# A nanobody against a Burkholderiaceae adhesin E-like protein

The target was a surface-adhesin protein E-like domain-containing protein from Burkholderiaceae, possibly represented by a single domain.

Target sequence: MKRSALAGAMLAFMINGACAANWTTLIEGSTTAVYVDTSSVVHDKNLTRTRVRVVFGDPQPYSAPFPTKSMVSLWSFNCADKTWSMGETTMVGTAPGEVSVSPEYPDDYDNVVPDSMQKLVMDYVCKKS

Starting nanobody: EVQLVESGGGLVQTGDSLRLSCAASGSSFNPFSMAWFRQAPGKQRELVARVWFVFGPSYADFAKVRFTISRDTAKQTVYLQMSSLRPEDTAVYYCAVRTIRYLYWGQGTQVTVSS

In silico complex, binder last:
């Protein structure tokens, strides 16, 4: 058996499966914009995970060692329980090198609040297949 | 390092209201969230309410109607307003602060609700 046949099959899958980020706007308000990367949605058992980008009109004084202009965060939803967790989060400031990464806390789930950003994202990704 | 000082606990009667406070020292930090948890004797610790600085408040189901979490961002202080207290609310209430690297816990404040 030749290794080239196996390599060719893997190349074919990579070509057919290649994805770029596909940011879909959920909210663009005067102070905050929220986007979902629809190409990042993963359904794993009772959990649905997606990358979410939040951009602030004015940089926000958050846990990062600098005011945060934007963040990209991996959100996990339990669609059945209507709970969510904020996973790994990259926060970006306004100056070069102002980047900070927060780890995931896997057991730290909250209820999804009505009329929240989390509710909008959950409704979008839990309804999509 | 973050230090958390809870206050406002005590002995109250069924139907009373109580306001808990948690001040975070080290005023140069900016947390992701501030939260209240509680632990009754013989029970596991449970989330009562959390306020995300970006996303606003969330509540456990038992707290949605009777409790309100709020914050004073300038003072780095979180409050829990508890109304219509019941004996089953008797617990040690803990403040928790989530930052970029750590989850910090306060020492706890006792709330006791007599019938």
């Amino acid at each position: 058996m030749k290794r080239s046949a196996l390599a060719g099959a893997m190349l074919a899958f990579m070509i057919n499966g290649a994805c770029a980020a596909n940011w879909t706007t959920l909210i663009e308000g005067s102070t905050t914009a929220v986007y979902v990367d629809t190409s990042s949605v993963v359904h794993d058992k009772n959990l649905t995970r997606t990358r979410v980008r939040v951009v602030f009109g004015d940089p926000q004084p958050y846990s990062a060692p600098f005011p945060t202009k934007s963040m990209v965060s991996l959100w996990s939803f339990n669609c059945a329980d209507k709970t969510w967790s904020m996973g790994e989060t990259t926060m970006v400031g306004t100056a070069p090198g102002e980047v900070s990464v927060s780890p995931e806390y896997p057991d730290d789930y909250d209820n999804v609040v009505p009329d929240s950003m989390q509710k909008l994202v959950m409704d979008y990704v839990c309804k999509k297949s | 390092e973050v230090q958390l000082v809870e206050s406002g606990g005590g002995l109250v009667q069924t139907g009373d209201s109580l306001r808990l406070s948690c001040a975070a020292s080290g005023s140069s930090f900016n947390p992701f969230s501030m939260a209240w948890f509680r632990q009754a004797p013989g029970k596991q610790r449970e989330l009562v309410a959390r306020v995300w600085f970006v996303f606003g408040p969330s509540y456990a189901d038992f707290a949605k109607v009777r409790f309100t979490i709020s914050r004073d961002t300038a003072k780095q202080t979180v409050y829990l307003q508890m109304s219509s207290l019941r004996p089953e609310d008797t617990a040690v209430y803990y403040c928790a602060v989530r930052t970029i690297r750590y989850l910090y816990w306060g020492q706890g404040t006792q709330v006791t609700v007599s019938s």

The target's site combined a hydrophobic surface around Met71, Trp75, Trp84 and Met86, a loop at Tyr62–Pro65, and an acidic loop at Tyr105–Asn111. Numbering runs sequentially along each chain and follows no antibody scheme.

All structures were modelled, and every binding outcome was a prediction drawn from those models, never a measurement. Each mutant was made from, and compared with, the best nanobody so far, called the template.

## CDR3 beside target Tyr105

The first mutant had serine in place of Thr99, which grazed target Tyr105. Predicted binding was about the same, and the template stayed. Serine only brushed target Ser102 and Tyr105, so the missing methyl group probably contributed little.

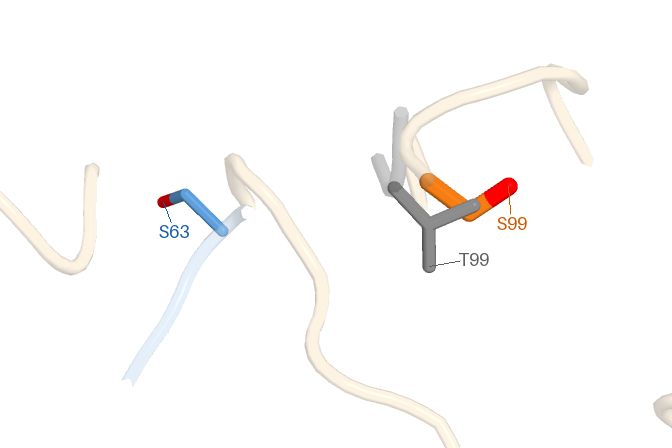
Serine in place of Thr99 near target Ser63, with the old side chain gray, the new one orange and the target blue. Each close-up shows one of several predicted models, with close polar atoms joined by dashes; a bond that most other predictions lack is treated as absent in the text.

## The two target loops and the hydrophobic surface

Aspartate in place of Asn30 was paired with histidine in place of Arg50. Asn30 had rested on target Tyr62, while Arg50 formed salt bridges with target Asp108 and Asp110. The mutant was predicted to bind far worse, with no reliable pose. Losing a positive charge opposite the acidic loop was a plausible cause, though neither substitution was tested alone.

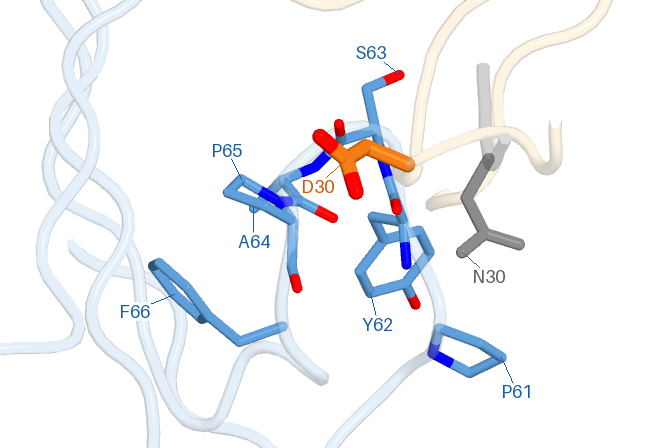
Aspartate in place of Asn30, overlaid on the template's pose beside target Pro61–Phe66.

Threonine was tried in place of Phe55, a CDR2 residue lying against target Met71, Trp75, Trp84, Met86, Met117 and Gln118. This was computed to be highly unfavorable, and no dependable complex emerged. A short, polar side chain presumably could not fill a pocket lined with methionines and tryptophans.

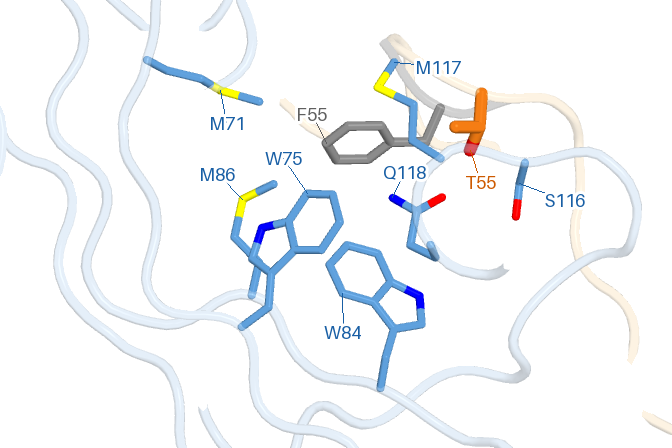
Threonine in place of Phe55, with target Met71, Trp75, Trp84, Met86 and Met117.

Serine in place of Phe55 removed the ring from the same pocket. This mutant was also predicted to bind much worse, and its position on the target was uncertain. Serine offered even less nonpolar surface than threonine, consistent with the same explanation.

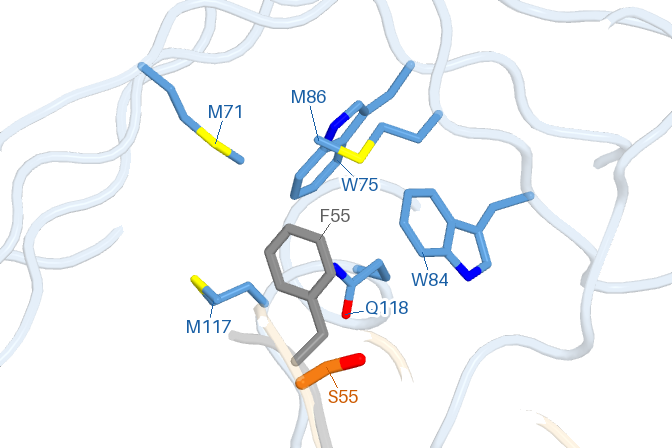
Serine in place of Phe55, with target Met71, Trp75, Trp84, Met86 and Met117.

The next mutant combined tryptophan in place of Arg50, the partner of target Asp108 and Asp110, with histidine in place of Phe53, which lay on target Tyr62. The pair was computed to be strongly unfavorable and yielded no trustworthy pose. Tryptophan could not supply the salt bridges, and histidine was a more polar partner for the tyrosine, so either might have been responsible.

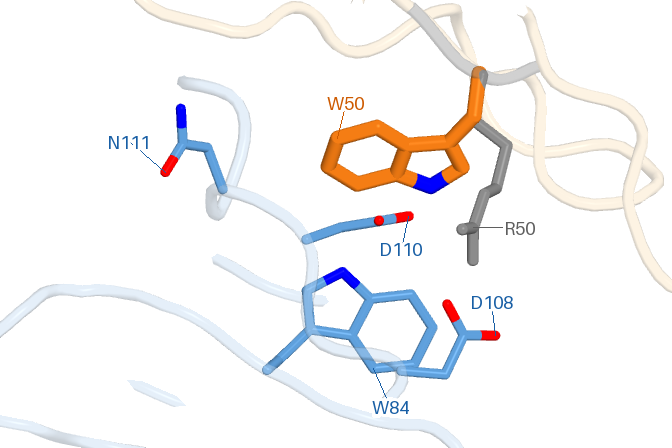
Tryptophan in place of Arg50, overlaid on the template's pose near target Trp84, Asp108, Asp110 and Asn111.

## CDR1 and CDR3 along the site

Leucine in place of Phe32 came with tyrosine in place of Leu103. Phe32 had touched target Ser63, Met86 and Met91, whereas Leu103 had no consistent partner. The mutant was predicted to bind better and became the template. Leu32 kept the methionine contacts, and Tyr103 lay against target Tyr105 and Asp108, hydrogen-bonding to the latter. The added contacts may have helped, but so might the smaller residue at position 32.

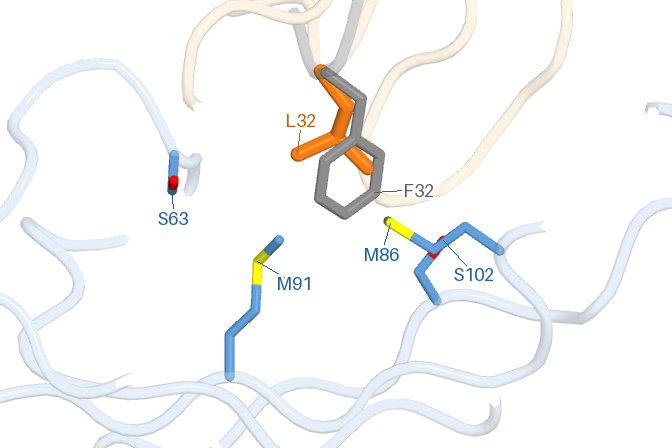
Leucine in place of Phe32, with target Ser63, Met86, Met91 and Ser102.

Asparagine in place of Leu32 and leucine in place of Phe53 altered the residues facing target Met86 and Met91, and target Tyr62, respectively. Together they were computed to be very unfavorable, leaving no credible pose. A polar amide beside methionines and the loss of an aromatic ring beside the tyrosine were both possible costs.

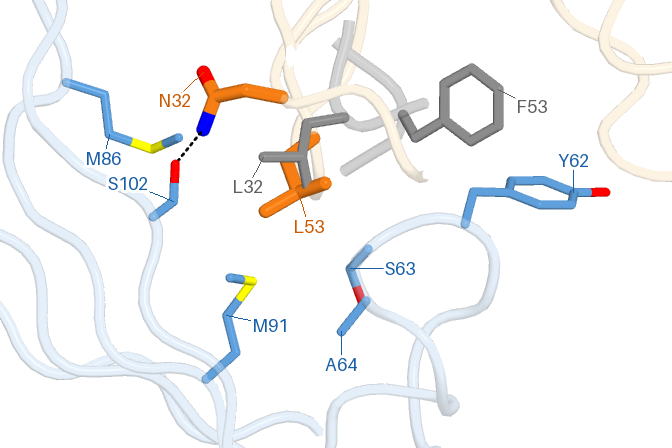
Asparagine in place of Leu32 and leucine in place of Phe53, with target Tyr62, Ser63, Met86 and Met91.

Glycine was put in place of Tyr102, which by then only skimmed target Tyr105. The substitution was computed to be favorable and was carried forward. The Gly102 backbone hydrogen-bonded to target Tyr105, as Tyr102 had in the starting model. CDR1 contacts shifted too, with Phe29 reaching target Pro65 and Asn30 hydrogen-bonding to target Pro61 and Ser63. Glycine's flexibility may have let CDR3 settle against the target.

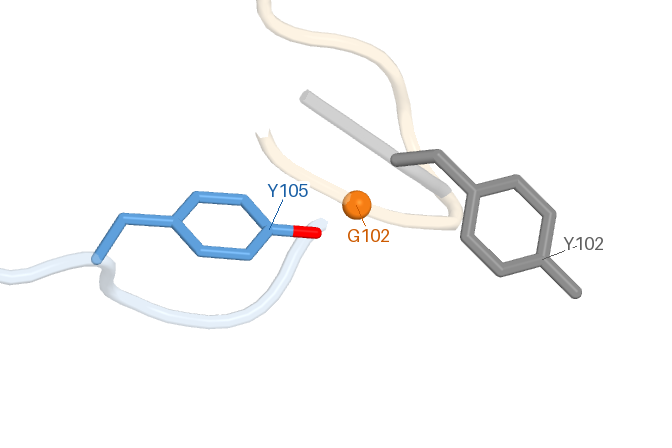
Glycine in place of Tyr102, beside target Tyr105.

## CDR1 and the Tyr62–Pro65 loop

Leucine in place of Phe29 was combined with histidine in place of Asn30. Phe29 had leaned on target Pro65, and Asn30 made hydrogen bonds with target Pro61 and Ser63. Predicted to bind better, this mutant became the template. Leu29 hardly reached target Tyr62, but His30 spread across target Ser63, Ala64 and Pro65 and hydrogen-bonded to the Ala64 backbone. Its flat ring seemed well suited to these small residues.

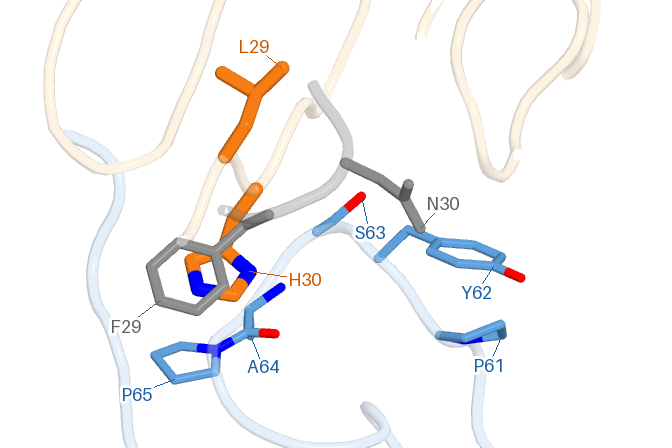
Histidine in place of Asn30 and leucine in place of Phe29, along target Pro61–Pro65.

Another mutant carried leucine in place of Pro31, whose backbone hydrogen-bonded to target Ser63. It was predicted to bind far worse. Leu31 made only glancing contact with that serine, while His30 no longer packed on it and Leu32 left target Ser102. Proline's rigidity had probably held CDR1 in a shape that fitted the site.

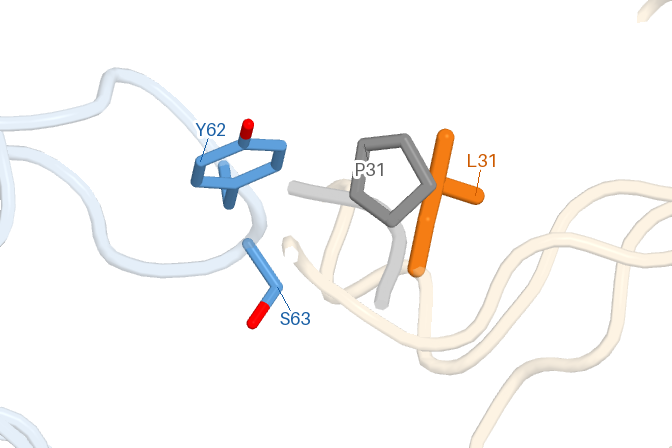
Leucine in place of Pro31, near target Tyr62 and Ser63.

## The Trp75–Trp84 pocket

Asparagine was tried in place of Phe55, which now sat against target Met71, Trp75, Trp84 and Met117. The computed effect was strongly unfavorable. Asn55 formed a hydrogen bond with target Gln118 but kept none of the ring's packing. As with threonine and serine, a small polar group appeared unable to replace a buried hydrophobic one.

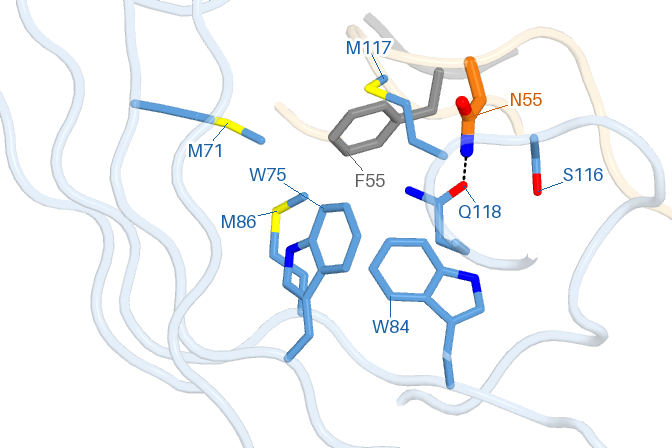
Asparagine in place of Phe55, with target Met71, Trp75, Trp84, Met117 and Gln118.

## The rim of the interface

Phenylalanine in place of Leu29 restored the original residue at a position that scarcely touched target Tyr62. The substitution was computed to be roughly neutral, and Leu29 stayed. Phe29 was just as peripheral, which pointed to His30 as the source of the earlier paired gain.

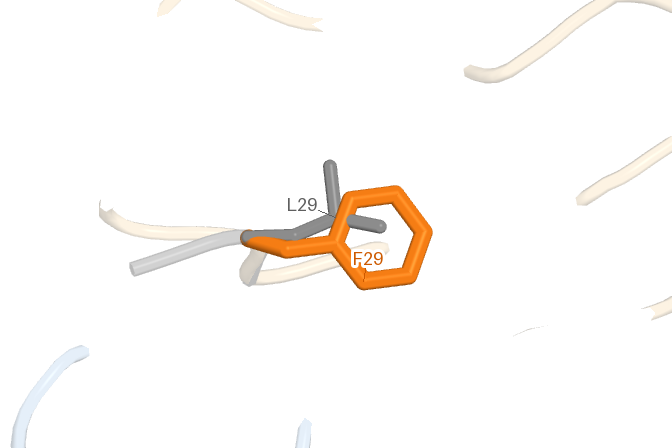
Phenylalanine in place of Leu29, with no target residue close enough to be drawn.

Tyrosine in place of His30 accompanied aspartate in place of Arg101. His30 had covered target Ser63–Pro65, and Arg101 just brushed target Tyr105. The mutant was predicted to bind about as well as the template and was not adopted. Tyr30 kept the packing without the hydrogen bond to target Ala64, while Asp101 grazed target Pro103 and Tyr105. Unless the effects cancelled, ring packing seemed to suffice at position 30, and charge mattered little at 101.

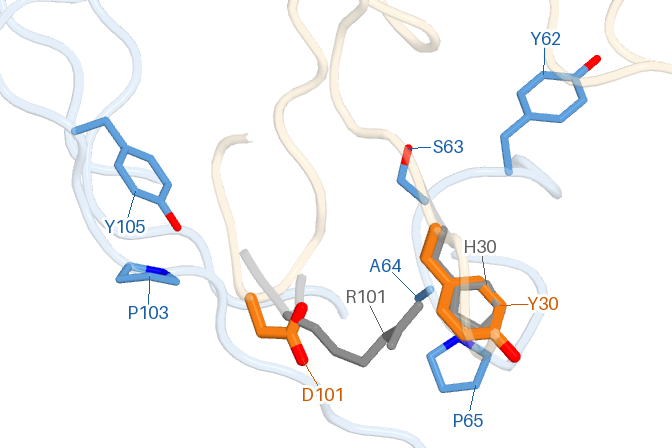
Tyrosine in place of His30 and aspartate in place of Arg101, with target Tyr62–Pro65, Pro103 and Tyr105.

## The acidic loop and its neighbors

Serine in place of Arg50 was paired with lysine in place of Trp52. Arg50 now made salt bridges with target Asp107 and Asp110, and Trp52 packed against target Trp84 and Met86 while hydrogen-bonding to Asp110. This mutant was predicted to bind worse. Ser50 hydrogen-bonded to target Asp110, while Lys52 reached Trp84 and Met86 and formed salt bridges with Asp108 and Asp110. The relocated charge may have compensated in part, but a lysine chain offered less packing surface than an indole ring.

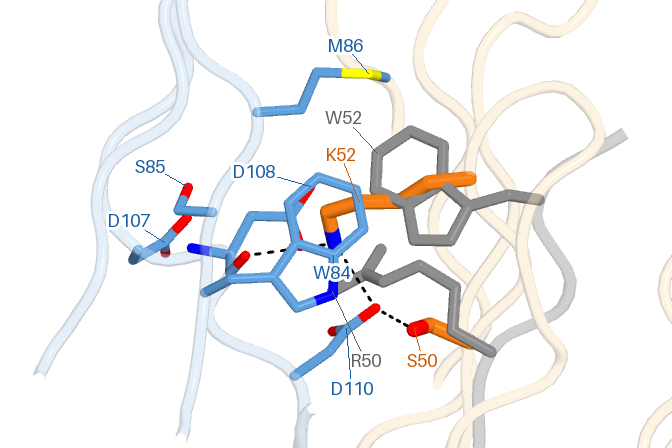
Lysine in place of Trp52 and serine in place of Arg50, with target Trp84, Met86, Asp107, Asp108 and Asp110.

Histidine in place of Leu32, which now touched target Ser102, came with glutamate in place of Ser58, a hydrogen-bond partner of target Asp110. The combination was computed to be highly unfavorable, and no reliable pose was found. Glutamate could have repelled the aspartate, although a polar ring near the target's methionines might also have fitted poorly.

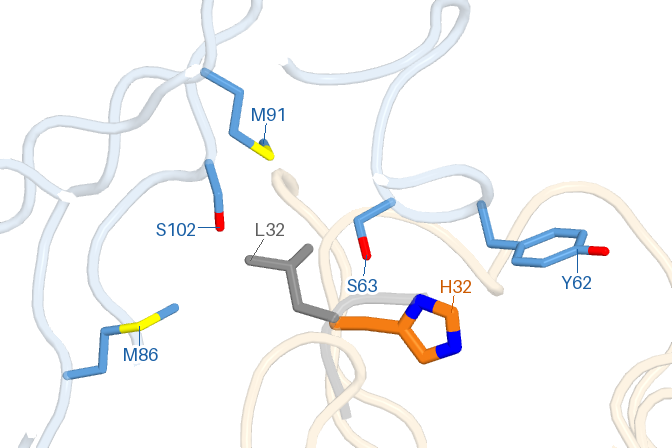
Histidine in place of Leu32, overlaid on the template's pose near target Tyr62, Ser63, Met86, Met91 and Ser102.

Leucine in place of Phe53 was tried with lysine in place of Tyr103. Phe53 had rested on target Tyr62, and Tyr103 lay on target Tyr105 and Asp107, with a hydrogen bond to the aspartate. The pair was computed to be unfavorable. Leu53 still touched target Tyr62, and Lys103 packed on Tyr105 and formed a salt bridge with Asp107, so the contacts did not readily explain the decline.

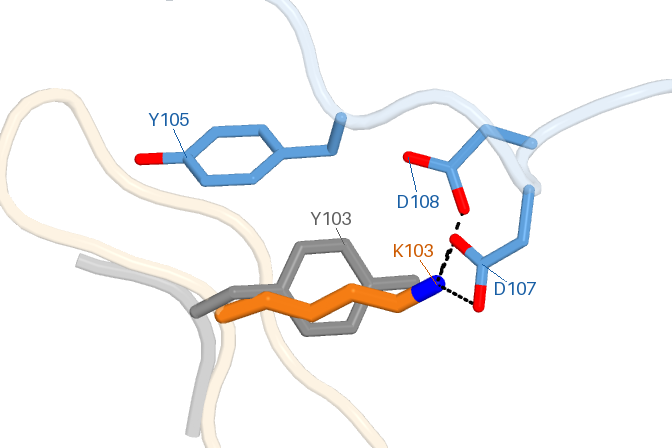
Lysine in place of Tyr103, with target Tyr105, Asp107 and Asp108.

Leucine in place of Trp52 and isoleucine in place of Tyr103 removed the aromatic partners of target Trp84, Met86 and Asp110, and of target Tyr105 and Asp107, respectively. The mutant was predicted to bind much worse and had no dependable pose. Neither new side chain could hydrogen-bond to an aspartate, and leucine would have covered less of the hydrophobic surface.

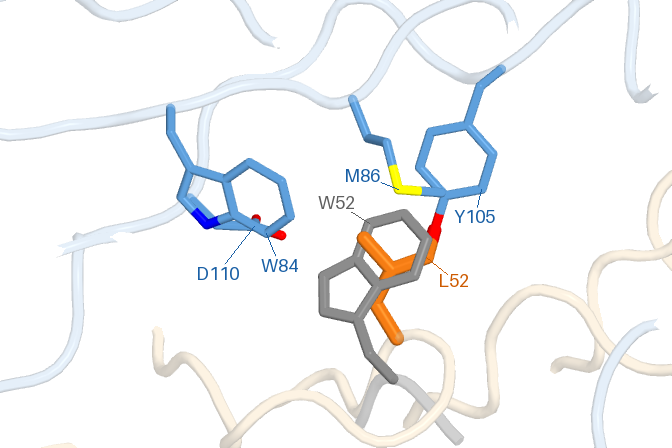
Leucine in place of Trp52, with target Trp84, Met86, Tyr105 and Asp110.

Aspartate in place of Tyr103, on its own, changed the residue lying against target Tyr105 and Asp107. Predicted binding was essentially unchanged, and the template was kept. Asp103 only grazed target Tyr105 and Pro106, while Leu32 gained contact with target Met91 and Tyr105. Tyr103 thus seemed dispensable, which cast suspicion on the substitutions at positions 53 and 52 in the two preceding mutants.

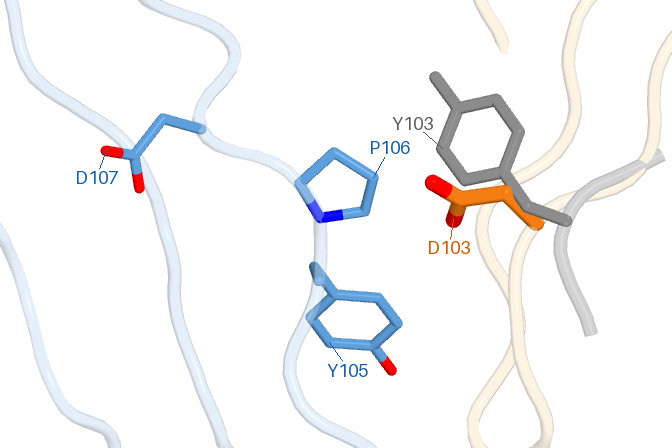
Aspartate in place of Tyr103, with target Tyr105, Pro106 and Asp107.

## What the target favored

The best design carried Leu29, His30, Leu32, Gly102 and Tyr103. It was predicted to bind far better than the starting nanobody, with a confidently modelled interface.

Final nanobody: EVQLVESGGGLVQTGDSLRLSCAASGSSLHPLSMAWFRQAPGKQRELVARVWFVFGPSYADFAKVRFTISRDTAKQTVYLQMSSLRPEDTAVYYCAVRTIRGYYWGQGTQVTVSS

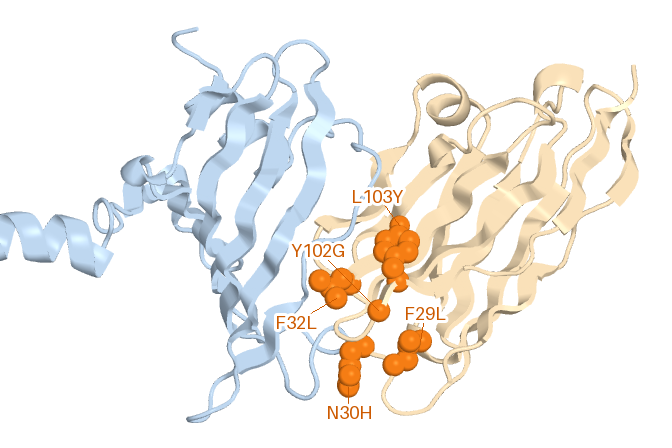
The final complex, with the target pale blue, the nanobody pale orange and the side chains that differ from the start as orange spheres.

The predictions most clearly favored a large hydrophobic side chain, here Phe55, in the target's Met71–Trp75–Trp84–Met117 pocket, and a rigid Pro31 beside target Ser63. They also favored a ring at nanobody position 30 over target Ser63–Pro65, and glycine at 102, whose backbone met target Tyr105.

Evidence from paired substitutions was less direct. It supported Arg50 opposite the acidic loop, Trp52 spanning target Trp84, Met86 and Asp110, Phe53 on target Tyr62, and a nonpolar residue at nanobody position 32. Nanobody positions 29, 99, 101 and 103 appeared more tolerant.

The predictions argued against small polar residues at position 55 and leucine at 31, and more tentatively against losing the charge at 50, polar residues at 32, or an acidic side chain at 58 facing target Asp110.